Side-chain swaps in a nanobody directed at a PqqD family protein

A methionine in a loop, followed by two serines, marks the site examined here on a PqqD family protein from Granulicella arctica. The neighbouring strands carry leucine, valine and tyrosine side chains. The binder was a 118-residue nanobody, numbered sequentially along its chain. All structures and changes in binding came from computation, and none was measured.

Target sequence: MTPDSTITIPKYVLSESLNDETVVLDMSSGMYFGLSPVASRFWKLLSEGLTREKIQSILLNEFDVEPTVLAADLDALLAQLEAKKLIQQPSN

Starting nanobody: QVKLEESGGGLVQAGGSLRLSCAASGRISSDTVFGWFRQTPGKERELVAAIMSYIGFTHYADSVKGRFTISRDNAKSTVYLQMNSLKPEDTAVYYCAAADQRKQRAYWGPGTQVTVSS

Structure prediction before any mutation:
């Protein structure tokens, strides 16, 4: 277990469901981003402290999606969230 | 620049209610998010509730869900926090905050004291 490998959510980043989507919003900056249903499930599990790897395993069981497609979609999602400073990723 | 001023704080018995108001002045955009935070001495301030009417976003801390309601006057730059079923642990200085993504910063009011007696 390596604490520095965990994706973290900044302190004042909030989320709420709006219909079938989730909105993530940072109260300290006003930045926000809308999440698809799959991304919303990812976000909920991330908020519970799960690693990206564990979350991807869960999503493959819950959604009819190819593993490589899901991995690419999660990479794109994380890049967008990091660009808006809605998450903090470990150093690579 | 945005300026915020809270009002409505005071002393109330446990189980009672208070309504806080936050008057915002200055240039306010439609995508401005407003929030209420609270802080007790020696602790970091914590989020209580937030609202962004543009997209229908509202959020509550777990500790206040079902007891507090955040709302915004559609015609004014005023945000409210209705606090019902107050508990002694709700005692804190309550701060209004505003942020929008164009400024990428938050603005804060000076705070209003809420004291809930047992």

In the starting model, the binder's CDR2 lay across the target's strands, its CDR3 met the stretch from Met27 to Tyr32, and its framework reached Lys11, Tyr12 and Leu14. Every swap was made in the binder, and each mutant was built on and compared with the current lead, initially the starting design.

(1) In G35F+I55V, the CDR1 glycine had grazed target Met27, and the CDR2 isoleucine had packed on target Val23 and Tyr32. Predicted affinity fell sharply, and the lead was unchanged. No reliable pose emerged. Phenylalanine may have been too large for a glycine's place, or valine too short to span the isoleucine's partners.

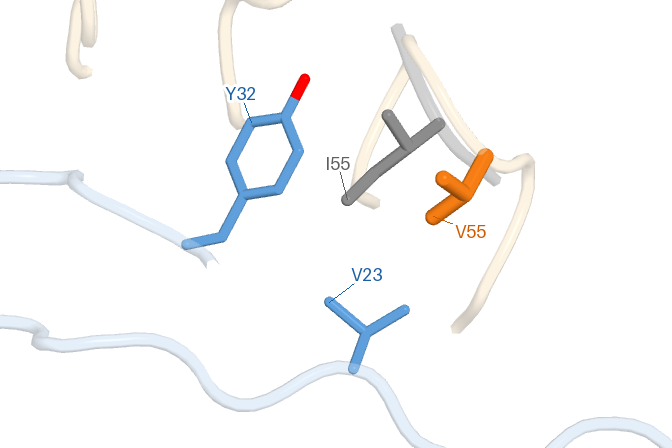
I55V beside target Val23 and Tyr32, with the old side chain gray, the new one orange and target residues blue. Dashes in these pictures mark polar contacts in a single prediction; a bond that most other predictions lack is treated as absent in the text.

(2) F34W+A106V replaced a CDR1 phenylalanine that brushed target Met27 and a CDR3 alanine that packed on target Ser28 and shared a backbone hydrogen bond with it. The binder was expected to bind less tightly, and the swaps were dropped. Its placement was uncertain, but the larger ring or valine's branch near the backbone may have disturbed the fit.

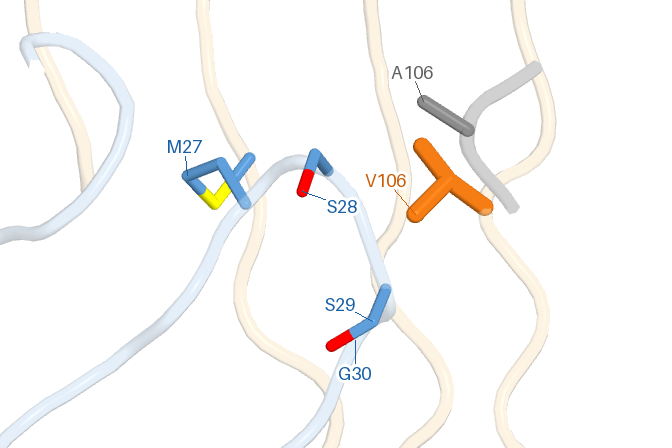
A106V with target Met27, Ser28, Ser29 and Gly30.

(3) F34Y+A106G altered the same two residues, next to target Met27 and Ser28. The pair greatly lowered predicted binding and was discarded. The complex could not be modelled with confidence. Glycine may have loosened CDR3, although both mutants lacking Phe34 had fared poorly, so that residue's loss could equally have been responsible.

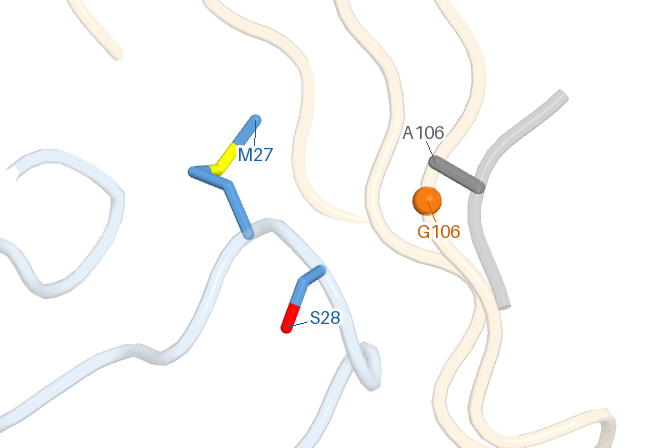
A106G with target Met27 and Ser28.

(4) A50W+Q101T changed a CDR2 alanine at the fringe of target Leu14 and Met27 and a CDR3 glutamine resting on target Met31 and Tyr32. Computed affinity dropped steeply, leaving the lead in place. No dependable pose was found. Tryptophan plausibly crowded the interface, while threonine offered less reach than glutamine.

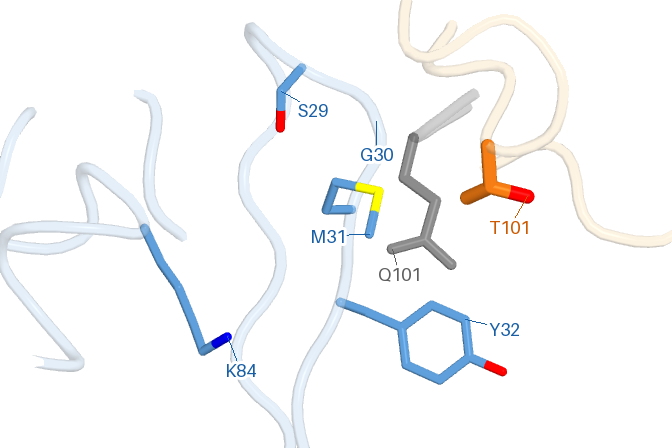
Q101T with target Ser29 to Tyr32 and Lys84.

(5) Q101Y+R105Q removed that glutamine from target Met31 and Tyr32, along with a CDR3 arginine that skimmed target Ser28 and Ser29. Much weaker binding was expected, and neither swap was kept. With the pose unresolved, one could only suppose that a rigid ring substituted badly for a flexible amide, or that the arginine mattered.

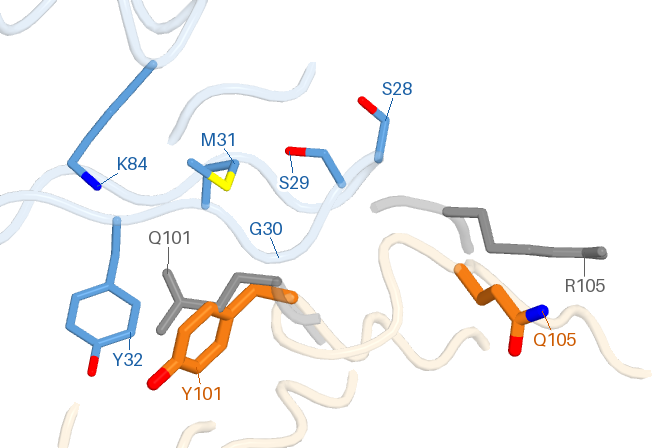
Q101Y+R105Q laid onto the earlier pose, near target Ser28 to Tyr32.

(6) R102E+A106L combined a charge reversal at a CDR3 position lacking steady target contact with enlargement of the alanine on target Ser28. The swaps raised predicted binding, and the mutant became the current lead. Leu106 packed on target Met27 as well as Ser28, though the backbone bond there disappeared. Binder Ile55 lost target Val23, and binder Gln101 lost target Met31 and Tyr32. Leucine's nonpolar contact with methionine was a likely benefit, but Glu102, still without a partner, could have acted through charge.

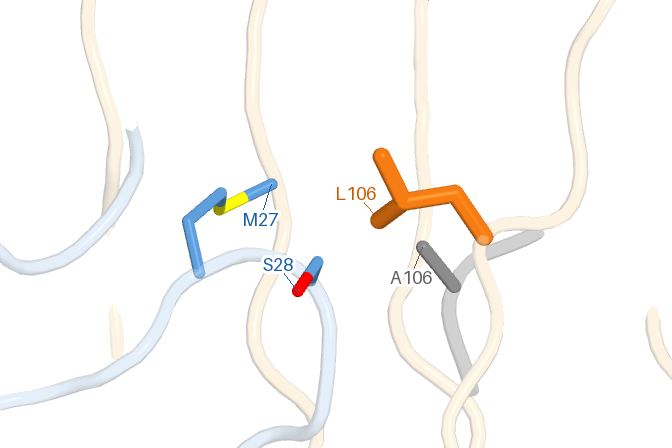
A106L with target Met27 and Ser28.

(7) Y54I+H59Y replaced two CDR2 residues, a tyrosine lightly touching target Tyr32 and a histidine that packed on target Leu14 and hydrogen-bonded to Glu16. Predicted affinity fell far below the lead's, and the mutant was set aside. It had no trustworthy pose. The longer tyrosine may have been unable to reproduce histidine's bond to the glutamate.

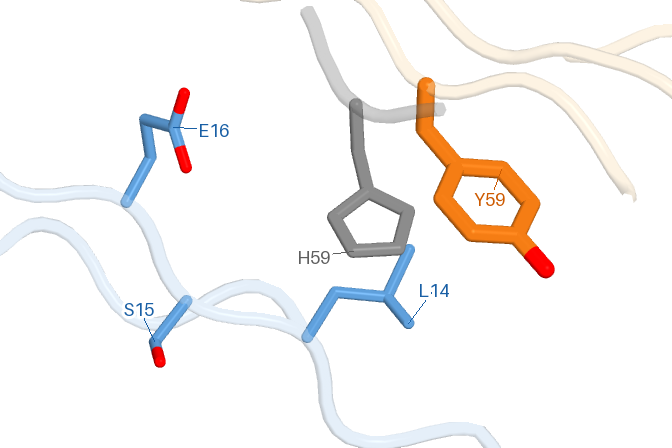
H59Y with target Leu14, Ser15 and Glu16.

(8) T58F+H59M again removed the histidine from target Leu14 and Glu16, together with a CDR2 threonine at the edge of Glu16. The binder was expected to bind less tightly, so the lead stood. Phe58 remained peripheral, and Met59 packed on target Leu14, Glu16, Val23 and Leu25 without a hydrogen bond. The framework gained contacts with target Lys11 and Tyr12, but binder Phe57 lost target Leu14, Ser15 and Leu25. Methionine apparently competed with that ring for the same surface.

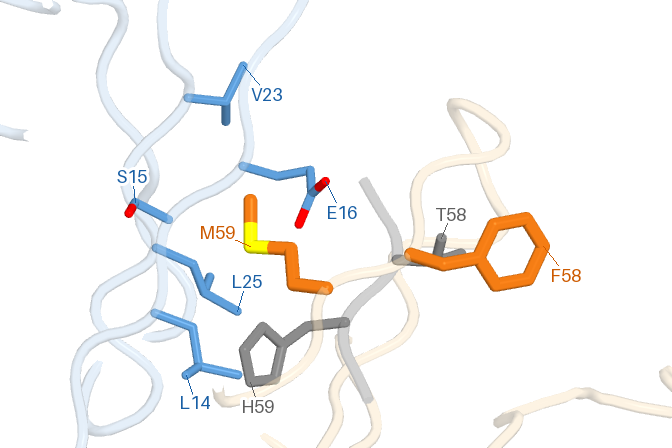
T58F+H59M with target Leu14, Ser15, Glu16, Val23 and Leu25.

(9) V33A+A99S changed a CDR1 valine packed on target Leu25 and Met27 and a CDR3 alanine against target Ser28 and Ser29. This combination raised predicted binding and became the current lead. Ala33 only grazed target Leu25, Met27 and Gly30, while Ser99 kept Ser29. Binder Tyr54 now packed on target Tyr32, and binder Asp100 formed a backbone hydrogen bond with target Ser28. Less bulk at position 33 may have let the neighbouring loops settle, though neither swap was tested alone.

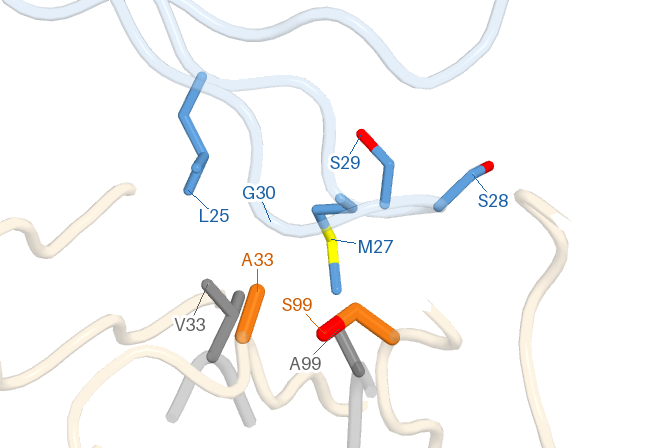
V33A+A99S with target Leu25 and Met27 to Gly30.

(10) A50F+H59G enlarged the alanine now packed on target Met27 and removed the histidine side chain serving target Leu14 and Glu16. Modelled affinity declined steeply, and the lead was retained. No credible pose resulted. Like tryptophan before it, phenylalanine probably overfilled position 50, and glycine had no side chain to offer the glutamate.

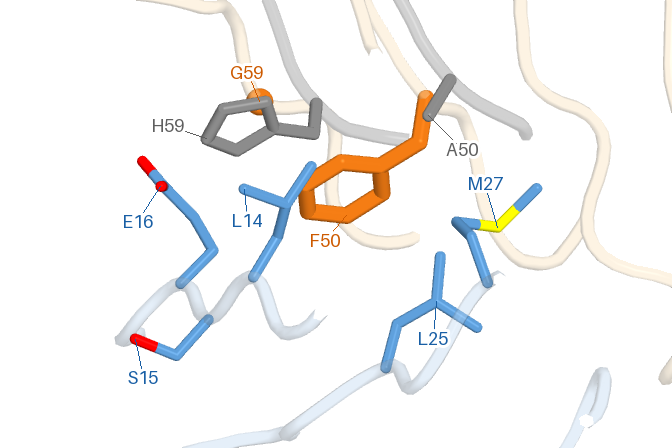
A50F+H59G with target Leu14, Glu16, Leu25 and Met27.

(11) G35D+S99N replaced the glycine bordering target Met27 and the serine against target Ser29. The binder was expected to bind far less tightly, and the pair was not carried forward. Its pose was indeterminate. Burying a carboxylate beside methionine would be costly, and asparagine may have needed more room than serine.

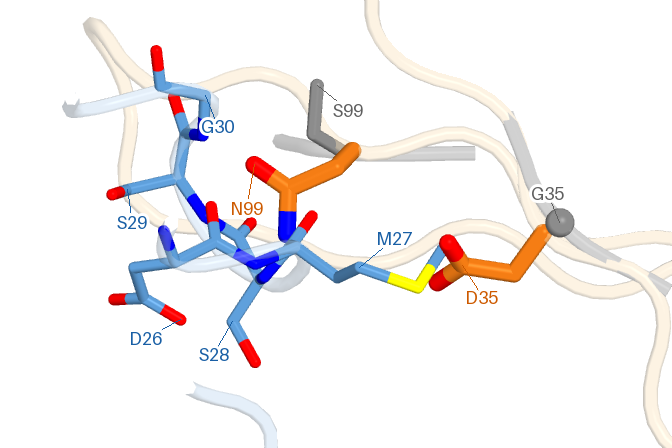
G35D+S99N laid onto the earlier pose, near target Asp26 to Gly30.

(12) F57L+S99D changed the CDR2 phenylalanine covering target Leu14, Ser15, Glu16, Val23 and Leu25, plus the serine on target Ser29. The swaps severely lowered predicted binding, and the lead held. The binder could not be placed reliably. Leucine presumably covered less of the strands than the flat ring, and aspartate added a charge that may have gone unpaired.

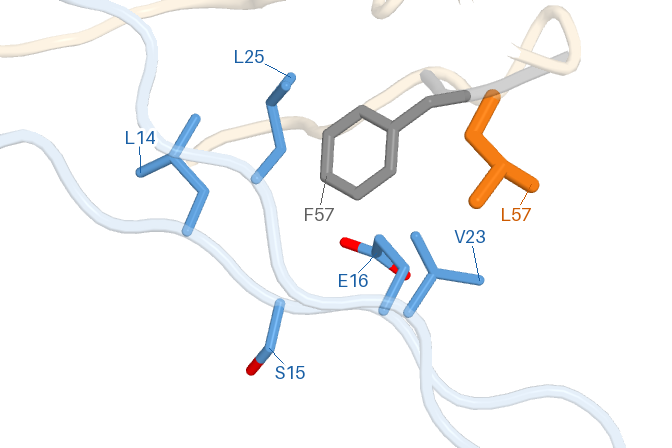
F57L laid onto the earlier pose, over target Leu14 to Glu16, Val23 and Leu25.

(13) G35A+F57N added a methyl group to the glycine near target Met27 and replaced the same strand-covering phenylalanine. Predicted affinity fell heavily, and both swaps were abandoned. There was again no convincing pose. A small amide seemed ill suited to the target's leucines and valine, so alanine's own effect remained unknown.

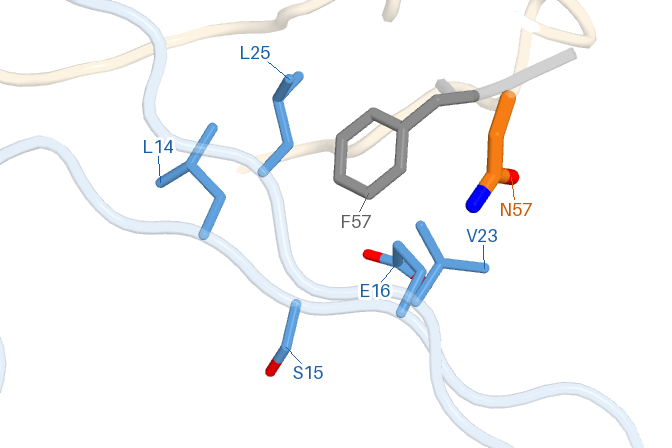
F57N laid onto the earlier pose, over target Leu14 to Glu16, Val23 and Leu25.

(14) M52D+R105E put acids in place of a CDR2 methionine on target Leu25 and Tyr32 and the arginine now backbone-bonded to target Ser28. Far looser binding was expected, and the lead was kept. Asp52 made no steady contact, whereas Glu105 preserved the backbone bond. Binder Phe37 lost target Met27, although Arg45 of the binder gained a backbone bond to target Lys11. Added negative charge, especially near the nonpolar strands, was a possible cause.

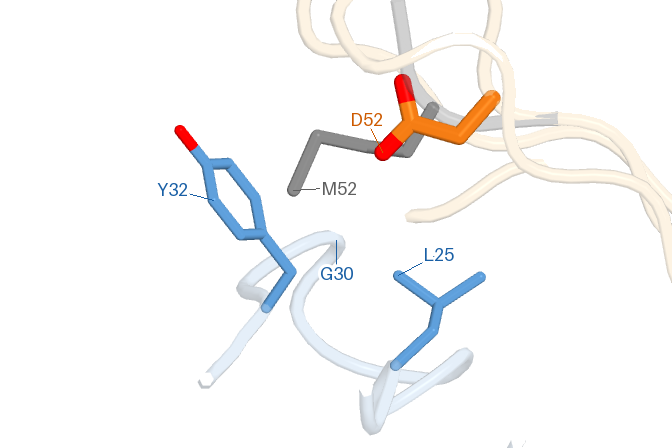
M52D with target Leu25, Gly30 and Tyr32.

(15) A33S+F57Y added hydroxyls to the alanine near target Leu25, Met27 and Gly30 and to the phenylalanine on the target's strands. This markedly lowered predicted binding, and the mutant was rejected. No pose was well supported. Either hydroxyl might have been shielded from water by nonpolar groups without gaining a hydrogen-bond partner.

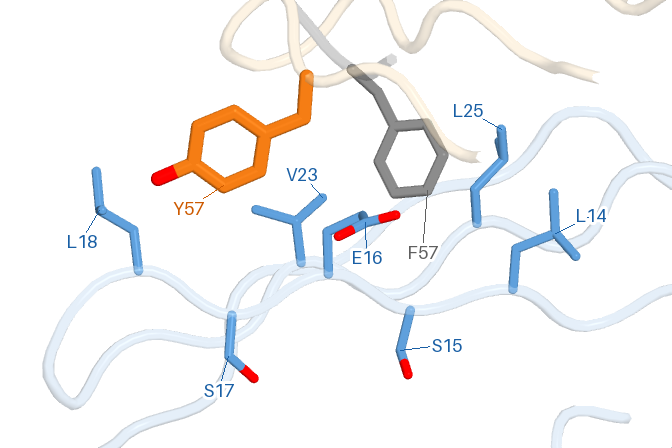
F57Y with target Leu14 to Leu18, Val23 and Leu25.

(16) R105S+L106W changed the arginine backbone-bonded to target Ser28 and the leucine packed on target Tyr12, Met27 and Ser28. Computed affinity fell, and the lead remained. The pose shifted: Ser105 bonded through its backbone to target Ser29, while Trp106 hydrogen-bonded to the backbone of target Met27 and packed on Ser29 and Gly30. CDR1 gained contacts with target Tyr32, and binder Leu47 moved from target Leu14 to Met27. Binder Phe37 and Ala50 lost target Tyr12 and Met27, respectively. The indole was perhaps too large for leucine's place.

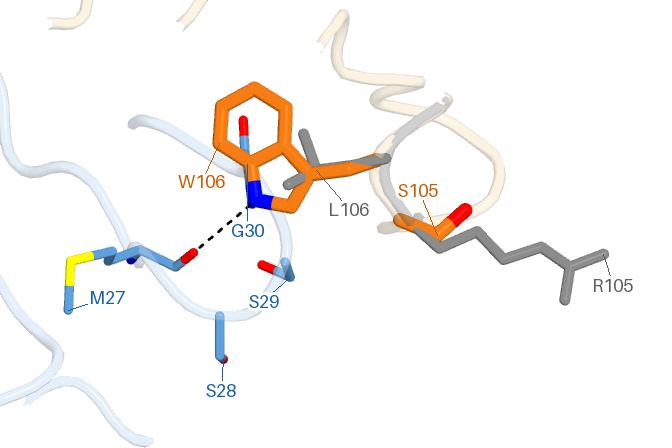
R105S+L106W near target Met27 to Gly30, with the old binder laid onto the new pose.

(17) I55F+Q104Y replaced the isoleucine on target Tyr32 and a CDR3 glutamine that packed on target Ser29 and hydrogen-bonded to Lys85. The binder was expected to bind much less tightly, and the swaps were discarded. Phe55 met target Val23 instead of Tyr32, Tyr104 lay on target Ser29 and Met31 without the lysine bond, and binder His59 stopped packing on target Glu16. The new packing apparently did not repay these losses.

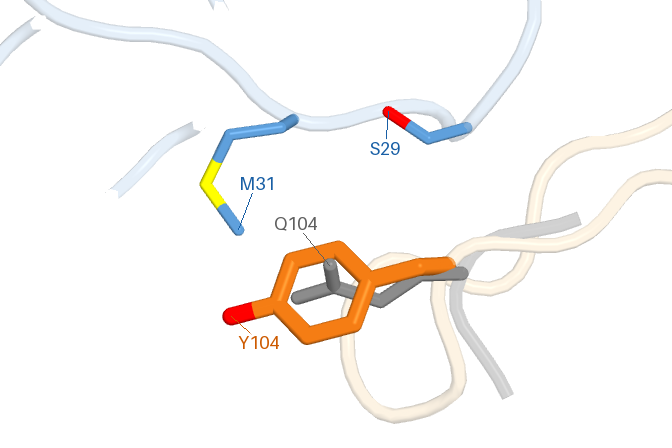
Q104Y near target Ser29 and Met31, with the old binder laid onto the new pose.

(18) M52N+Y54K changed the methionine on target Leu25 and Tyr32 and the tyrosine also packed on Tyr32. The pair raised predicted binding and became the current lead. Both new residues only brushed target Tyr32, which binder Asp31 now packed against and hydrogen-bonded. Binder Arg45 gained a backbone bond to target Lys11, while CDR3 lost its backbone bonds to target Ser28 and the contact of Ser99 with target Ser29. The swaps may have opened room for Asp31. The contrast with the Asp52 mutant hinted that charge mattered more than polarity there, although the accompanying swaps differed.

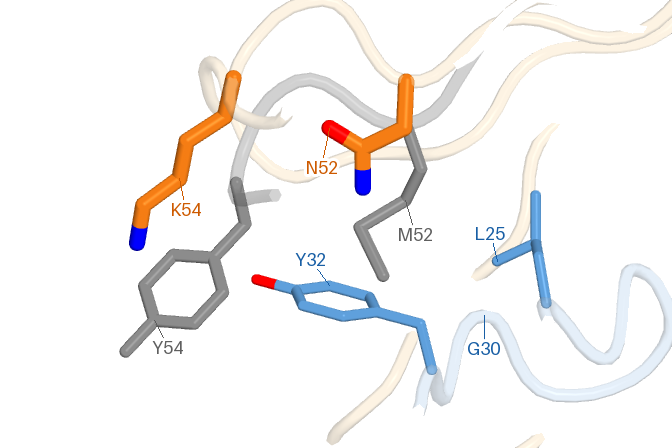
M52N+Y54K with target Leu25, Gly30 and Tyr32.

(19) D31K+A33K placed lysines in CDR1, where aspartate had bonded to target Tyr32 and alanine had packed on target Leu25 and Met27. Predicted affinity fell sharply, and the lead was unchanged. No reliable pose was obtained. Lysine could not accept a hydrogen bond as aspartate could, and at position 33 it probably forced bulk and charge against nonpolar residues.

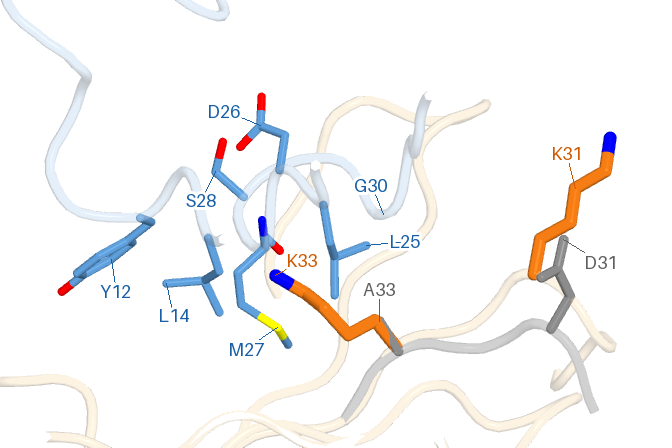
D31K+A33K laid onto the earlier pose, near target Tyr12, Leu14 and Leu25 to Ser28.

The best design was mutant 18, carrying V33A+M52N+Y54K+A99S+R102E+A106L. It was predicted to bind far more tightly than the starting nanobody, and its interface was modelled with confidence.

Final nanobody: QVKLEESGGGLVQAGGSLRLSCAASGRISSDTAFGWFRQTPGKERELVAAINSKIGFTHYADSVKGRFTISRDNAKSTVYLQMNSLKPEDTAVYYCAASDQEKQRLYWGPGTQVTVSS

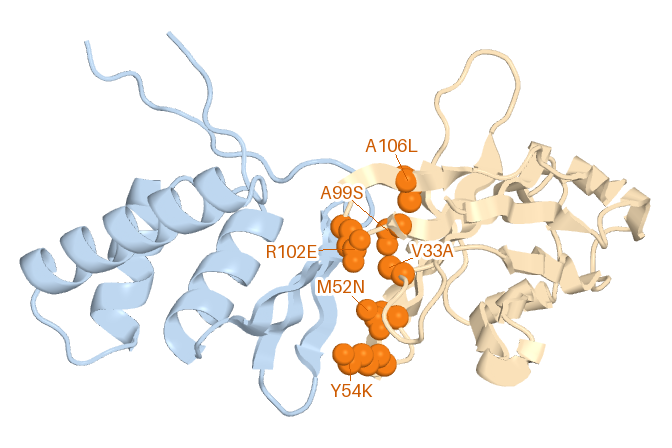
The final complex, with the target pale blue, the binder pale orange and side chains differing from the start as orange spheres.

Because the swaps came in pairs, the preferences of single positions remained inferences. Around target Met27, the predictions favored compact nonpolar contacts from binder Ala33, Ala50 and Leu106, with Gly35 retained. On the target's strands they favored a plain aromatic ring at binder position 57 and a histidine at 59, able to pack on target Leu14 while bonding to Glu16. Target Tyr32 was best served by a hydrogen-bonding aspartate at binder position 31 and an isoleucine at 55, and target Ser29 to Met31 by the binder's flexible glutamines at 101 and 104. The unchanged framework completed the interface, with Phe37 on target Tyr12, Leu47 on target Leu14, and Glu44 in a salt bridge with target Lys11. The predictions argued against large rings at binder positions 35, 50 and 106, charges at 33, 35, 52 and 99, and replacement of the binder's Phe34, Phe57 or His59.